# Mutating an antibody Fv against CyaY

Target, the iron-sulfur cluster assembly protein CyaY from Azotobacter vinelandii: MSLTEARFHELIDDLQQNVEDVFEDSDLDVDLENSAGVLSVRFENGSQLILSRQEPLRQLWLAARSGGFHFDYDEAGGRWICDASGDSLGELLARVTLEQIGEELEFPEL

Starting Fv, numbered sequentially along its heavy (H:) and light (L:) chains: VH: QVTLVESGGGVVQPGRSLRLSCAFSGFSLSTSAVGVGWIRQAPGKGLEWVAHIYWEDDKYYNPALKSRFTISRDNSKNTLYLQMNSLRAEDTAVYFCARITWGNDFLFDYWGQGTTVTVSS VL: DIQMTQSPSFLSASVGDRVSITCKASQDIKRYVAWYQQKPGKAPKLLIYYASYLQSGVPDRFSGSGSGTDFTLTISSLQPEDFATYYCQQYYSYPWTFGQGTKLEIK

Modelled complex:
Amino acid sequence: MSLTEARFHELIDDLQQNVEDVFEDSDLDVDLENSAGVLSVRFENGSQLILSRQEPLRQLWLAARSGGFHFDYDEAGGRWICDASGDSLGELLARVTLEQIGEELEFPEL
Amino acid sequence: QVTLVESGGGVVQPGRSLRLSCAFSGFSLSTSAVGVGWIRQAPGKGLEWVAHIYWEDDKYYNPALKSRFTISRDNSKNTLYLQMNSLRAEDTAVYFCARITWGNDFLFDYWGQGTTVTVSS
Amino acid sequence: DIQMTQSPSFLSASVGDRVSITCKASQDIKRYVAWYQQKPGKAPKLLIYYASYLQSGVPDRFSGSGSGTDFTLTISSLQPEDFATYYCQQYYSYPWTFGQGTKLEIK
């Protein structure tokens, strides 16, 4: 049974807020924009992360310098899981942030 | 408005080198979500992925070609290069330059018209 | 390397027909397949990505389906301008590989 439309959007809103909070609570100078359900994180070096929602498949998509990643929500674990690698969203965000700007950030269980 | 224009093709003898160029406009390679790459097509054959580059240091190659081909870019000229060494007859193909963006899941959305490389004695 | 095998290699159909082209991956590639159209003397054009997403500017008579190893491109009502060679591509793992192509001719 897939997520309902309403629950899907609620879960995406929550994860985007958590990601914004991590960057806002950091000492990093980043430009955060959330528009039309798409969160963009732009770093000082000009690179960015883009978190978008893909309603037809109930997925979160992450665009990073190294490529695109697609996540399904794991209801049992309460986390978003990459369909290709099995990494959680939190693990992958930490990795791509380190790759793009050299900073070690910790993300909550996402 | 996005354009890609390949150049540098020609007729060359086996064992020689050739450098292809792709001048592009309508987008910038300064972002981490944009890339460009090379795809080739031998006469009467299908498509073969050659290499692509996302950010300056994120390069990916067809393993069969990696020992002989090098992808690079010049940010000041909005130009992608393919250095091809030790050319062989099987490298004869049309070489396409194509753009990659996040908006289409990092696939080749805009293509140039190609430049023809012919390797013959 | 992941091999992509298209069927059929050649297809002849009439304007207005519903046609389907299949692509089989040598291993599970989830939904990581794209479809391209190439007309003679032209560069390929992206039609479909992630198995079923329609690229911007592509007519909605084109659709894609499948997951795992079996994928299908469907044209619901064939038009004269659809006369082309069609390629599937996997992008699940490197090296990225293409199917051998399906040439579609209109009767």

All structures here are predicted, and every verdict on binding is computed from them rather than measured.

## 1. H:G103S

What happens when H:G103S gives a glycine in CDR-H3 a small polar side chain?

Result: The mutant is predicted to bind better and becomes the best design so far. Neither residue keeps a steady hold on CyaY, so contacts do not explain the gain. Serine is less flexible than glycine and may help settle the loop.

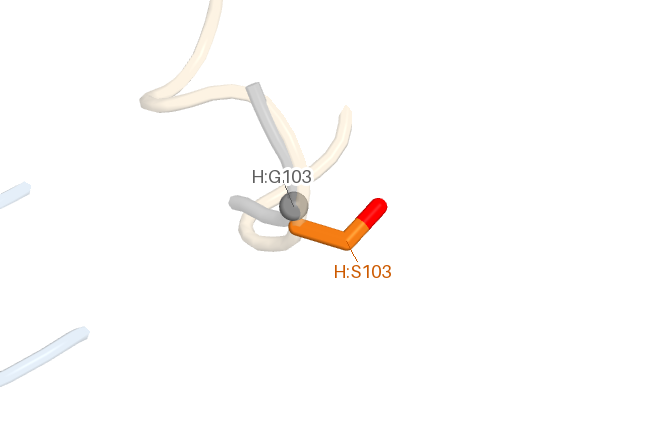
H:G103S is shown with the old residue in gray and the new in orange, while target residues, blue in close-ups, are too distant to appear. Dashes in these pictures mark polar contacts in a single prediction; the discussion ignores those that don't recur across predictions.

## 2. H:D58Q and L:Y32L

How does the design fare with H:D58Q in CDR-H2 and L:Y32L in CDR-L1?

Result: It is predicted to bind far worse, and both mutations are dropped. Beforehand, H:Asp58 forms a salt bridge with CyaY Arg65, while L:Tyr32 lies against target His70, Asp83 and Ala84 and hydrogen-bonds to His70 and Asp83. The mutant cannot be placed reliably on the target. Glutamine lacks the charge and leucine lacks the ring and hydroxyl, so either loss could be responsible.

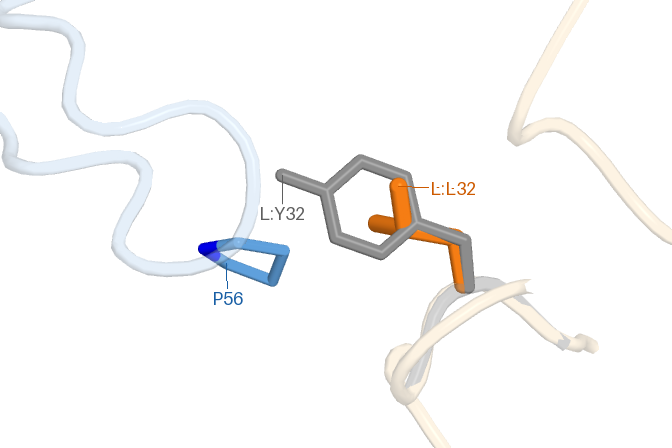
L:Y32L appears near target Pro56, with the old binder laid onto the new pose.

## 3. H:T31D, H:S103Q, H:Y110V and L:Y94T

What follows from combining H:T31D in CDR-H1, H:S103Q and H:Y110V in CDR-H3, and L:Y94T in CDR-L3?

Result: This combination is predicted to bind better, and all four mutations are carried forward. H:Thr31 only grazes target Arg42, Gly46 and Gln48, whereas H:Asp31 accepts a hydrogen bond from Gln48. Next door, H:Ser32 loses its packing against target Arg65. The other mutated positions make no lasting contact before or after, and this mutant alone cannot show which mutation matters.

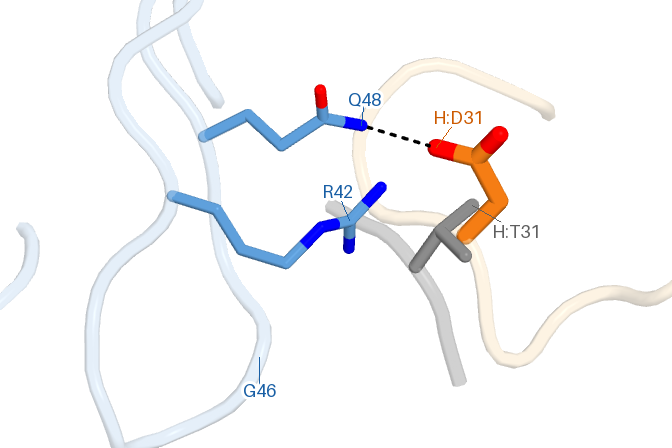
H:T31D is shown with target Arg42, Gly46 and Gln48.

## 4. H:D105I

What is the effect of H:D105I, which swaps an acidic CDR-H3 residue for a hydrophobic one?

Result: The mutant is predicted to bind much worse and is set aside. H:Asp105 rests against target Trp61 and His70 and hydrogen-bonds to the histidine. With isoleucine, no dependable binding arrangement emerges. Its branched hydrocarbon cannot form that bond, which suggests that this spot needs a compact polar partner.

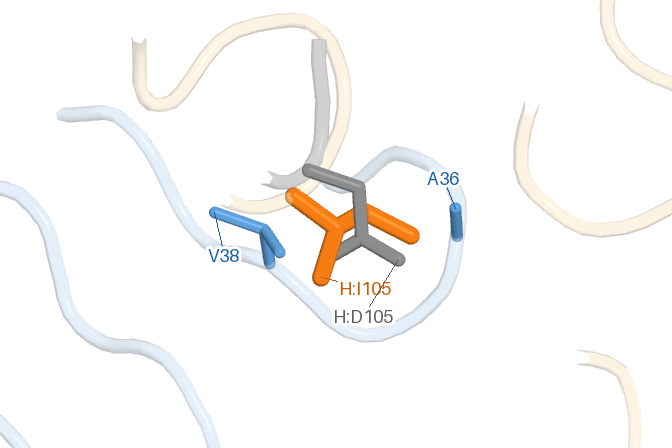
H:D105I appears with target Ala36 and Val38, with the old binder superimposed on the new pose.

## 5. H:D31T, H:V110Y and L:T94Y

What if H:D31T, H:V110Y and L:T94Y restore three starting residues?

Result: The design is predicted to bind about as well, so mutant 3 remains the best design so far. The hydrogen bond from H:Asp31 to target Gln48 disappears, while H:Ser32 gains packing there. None of the restored residues contacts CyaY consistently. This mutant differs from mutant 1 only by H:Gln103, which points to that glutamine as the likely source of mutant 3's gain, though no contact explains it.

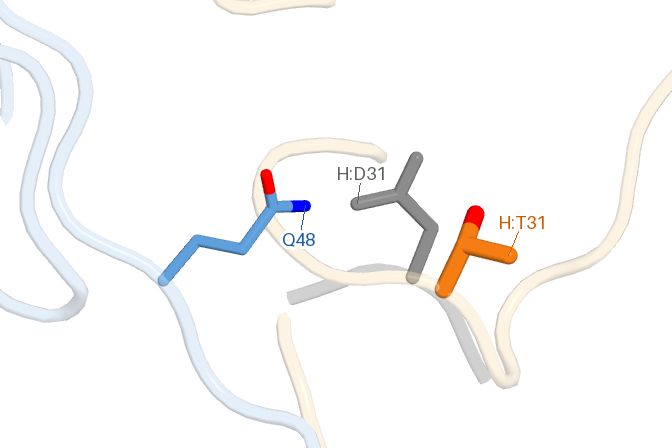
H:D31T is shown beside target Gln48.

## 6. H:D31T

What does H:D31T do alone?

Result: Predicted binding is essentially unchanged, and the mutation is not kept. Threonine gives up the hydrogen bond to target Gln48 and merely brushes that region. Elsewhere, H:Tyr54 gains hydrogen bonds to the backbone of target Arg65 and Gly67, and H:Trp55 meets Gly46, while H:Asp58 and L:Tyr32 lose some packing. The aspartate's bond appears dispensable.

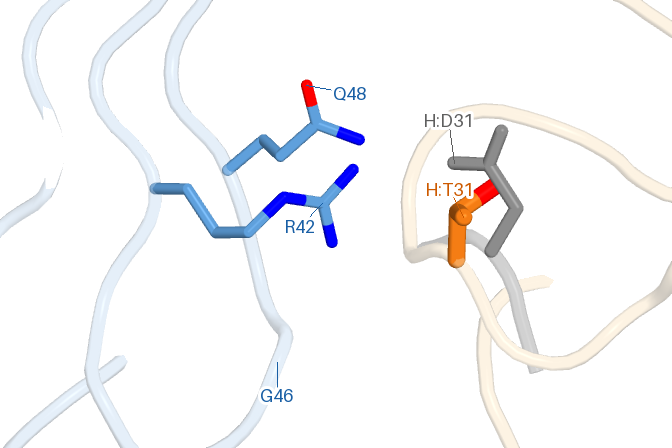
H:D31T is drawn with target Arg42, Gly46 and Gln48.

## 7. H:W55Y

How does CDR-H2 respond to the smaller aromatic side chain of H:W55Y?

Result: The mutant is predicted to bind much the same, so tryptophan stays. Both side chains lie against target Arg65, a natural partner for an aromatic face. Tyrosine also reaches target Ser47, but H:Asp58 loses its packing on Arg65, and these shifts may cancel.

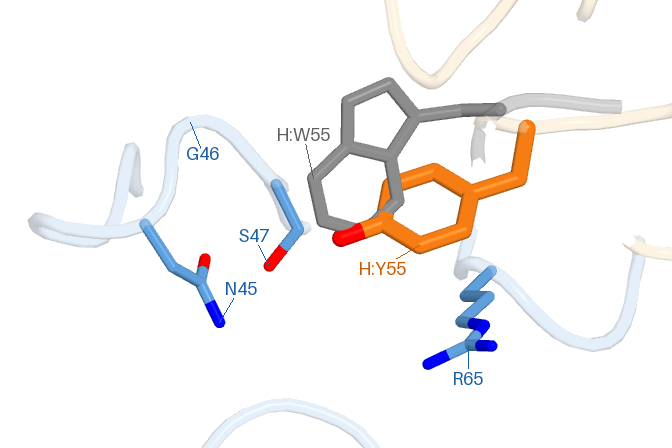
H:W55Y is shown with target Asn45, Gly46, Ser47 and Arg65.

## 8. H:A33G, H:W55F and H:V110Y

What comes of making H:A33G in CDR-H1 together with H:W55F and H:V110Y?

Result: Predicted binding stays about level, and none of the mutations is adopted. Glycine loses the faint contact of H:Ala33 with target Gln48 and Ile50. H:Phe55 keeps the packing on target Arg65 and adds Gly46 and Ser47, while H:Tyr110 makes no stable contact. H:Ser32 gains hydrogen bonds to target Arg42 and Gln48, but H:Asp58 and L:Tyr32 lose packing on Arg65 and Asp83, respectively, perhaps offsetting the gains.

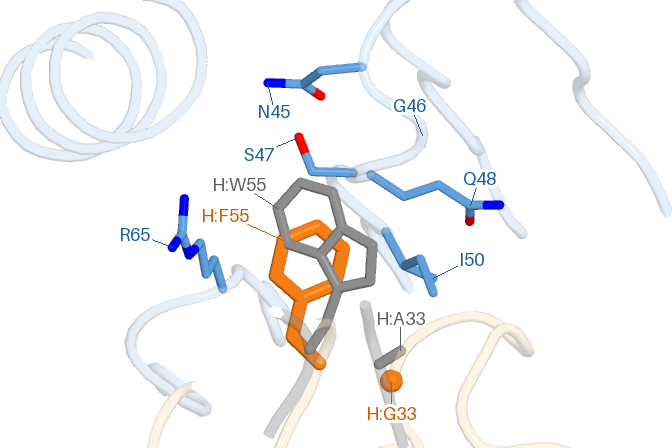
H:W55F and H:A33G appear with target Asn45, Gly46, Ser47, Gln48, Ile50 and Arg65.

## 9. H:W55F and H:V110Y

How do H:W55F and H:V110Y perform with H:Ala33 left in place?

Result: The mutant is predicted to bind slightly better and becomes the best design so far. H:Phe55 sits against target Ser47 as well as Arg65, and no contacts are lost elsewhere. Neither H:Val110 nor H:Tyr110 engages CyaY steadily. The fit of the smaller ring is therefore a plausible explanation, although the two mutations are not tested separately.

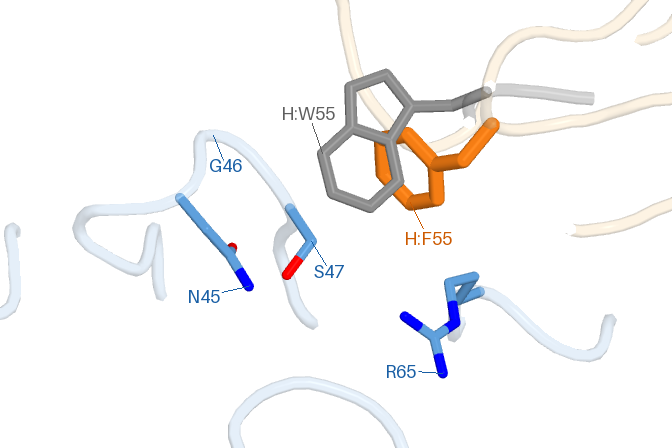
H:W55F is shown with target Asn45, Gly46, Ser47 and Arg65.

## 10. L:Y50F

What happens when L:Y50F removes a hydroxyl from CDR-L2?

Result: The design is predicted to bind far worse, so tyrosine is retained. Phenylalanine still packs against target Leu57, Gln59, Trp61 and His70, but cannot make the tyrosine's hydrogen bonds to Gln59 and Asp83. L:Tyr32 also loses packing on target Asp83, and a new hydrogen bond from L:Tyr53 to target Gln54 does not compensate. Since the ring's contacts survive, the hydroxyl appears to be crucial.

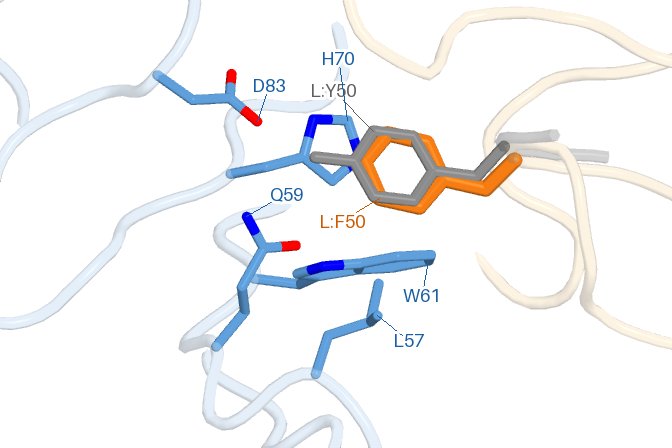
L:Y50F is drawn among target Leu57, Gln59, Trp61, His70 and Asp83.

## 11. H:D31T, H:F55W and H:D57G

What if the reversions H:D31T and H:F55W accompany H:D57G in CDR-H2?

Result: This mutant is predicted to bind worse and is discarded. H:Trp55 keeps the contact with target Arg65 but trades Ser47 for Ala64. H:Glu56 gains packing on target Ser47 and Arg65, as does H:Ser32 on Gln48. Positions H:31 and H:57 have no persistent contact in either form. The bulkier ring or a loop loosened by glycine could be the cause.

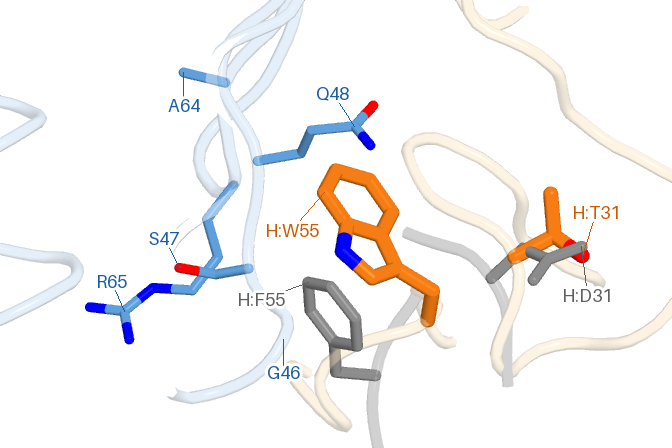
H:F55W and H:D31T appear with target Gly46, Ser47, Gln48, Ala64 and Arg65, with the old binder overlaid on the new pose.

## 12. H:D31T and H:A33G

How does pairing H:D31T with H:A33G in CDR-H1 affect the design?

Result: It is predicted to bind about equally well, and mutant 9 remains the best design so far. In mutant 9, H:Asp31 already lacks a steady contact, and threonine adds none. Glycine removes the light touch on target Gln48 and Ile50. H:Phe55 exchanges target Arg65 for Gly46, while H:Glu56 picks up Arg65 and H:Ser32 packs against Gln48. This region seems able to rearrange at little cost.

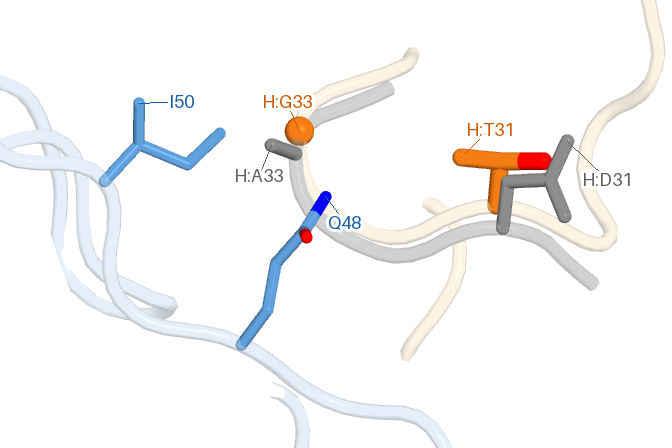
H:A33G and H:D31T are shown with target Gln48 and Ile50.

## 13. H:D31T and H:F55Y

What happens when H:D31T comes with H:F55Y, which adds a hydroxyl to the ring?

Result: The mutant is predicted to bind worse, and neither mutation is kept. H:Tyr55 loses the packing on target Ser47 and Arg65 and only skims Asn45 and Gly46, while H:Thr31 just reaches Arg42. New packing by H:Glu56 on target Arg65 and L:Lys30 on Ala84 does not make up the difference. Because H:D31T is tolerated in other mutants, tyrosine is the likelier cause, although mutant 7 shows that it can pack here in another background.

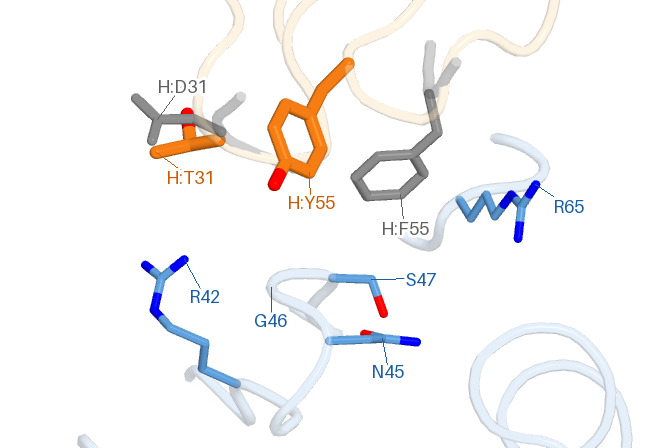
H:F55Y and H:D31T are drawn with target Arg42, Asn45, Gly46, Ser47 and Arg65.

## 14. H:D31T, H:F55W and H:Q103M

How does the design fare with H:D31T, H:F55W and the CDR-H3 mutation H:Q103M?

Result: It is predicted to bind worse, so the mutations are dropped. H:Trp55 lies against target Ser47 and Arg65 just as phenylalanine does, and H:Thr31 grazes Gln48. Neither H:Gln103 nor H:Met103 holds a contact. The contacts leave the decline unexplained, though it fits a preference for H:Phe55, H:Gln103 or both.

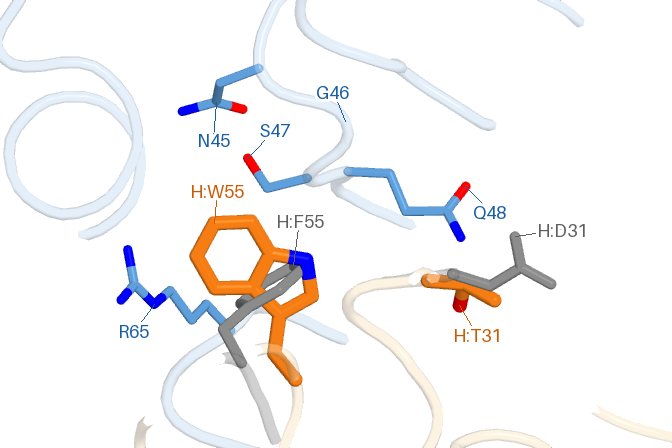
H:F55W and H:D31T appear with target Asn45, Gly46, Ser47, Gln48 and Arg65.

## The resulting design

Mutant 9 is the best overall, differing from the start by H:T31D, H:W55F, H:G103Q and L:Y94T. It is predicted to bind far better than the starting Fv, with moderate confidence in the modelled interface.

Its sequence: VH: QVTLVESGGGVVQPGRSLRLSCAFSGFSLSDSAVGVGWIRQAPGKGLEWVAHIYFEDDKYYNPALKSRFTISRDNSKNTLYLQMNSLRAEDTAVYFCARITWQNDFLFDYWGQGTTVTVSS VL: DIQMTQSPSFLSASVGDRVSITCKASQDIKRYVAWYQQKPGKAPKLLIYYASYLQSGVPDRFSGSGSGTDFTLTISSLQPEDFATYYCQQYYSTPWTFGQGTKLEIK

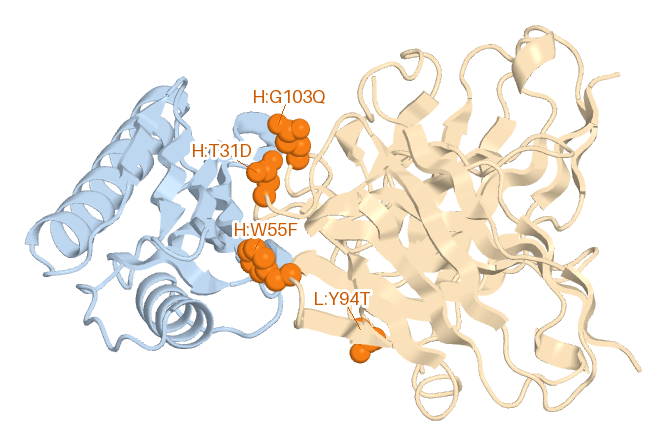
The whole complex shows CyaY in pale blue and the binder in pale orange, with side chains that differ from the start as orange spheres.

## What CyaY wants from a binder

The predictions favor aromatic packing combined with specific hydrogen bonds around target Gln59, Trp61, His70 and Asp83. L:Tyr50 with its hydroxyl and a small acidic H:Asp105 have the clearest support. L:Tyr32 and the salt bridge from H:Asp58 to target Arg65 also look worth keeping, though they are only tested together.

Other contacts are never mutated, so their value is inferred from the structures. H:Trp102 covers target Ile50 and Ala63, and H:Phe106 covers Ala63, Gly67 and Gly68. L:Tyr49 and L:Tyr53 meet target Trp61, while H:Ser32 hydrogen-bonds to Gly46 and Gln48.

Beside target Ser47 and Arg65, the predictions lean toward phenylalanine at H:55 over tryptophan or tyrosine. They also favor glutamine at H:103, possibly through loop shape, while H:31, H:33, H:110 and L:94 tolerate the alternatives tried. They argue most strongly against replacing the polar groups that face target Gln59, His70 and Asp83 with purely hydrophobic side chains.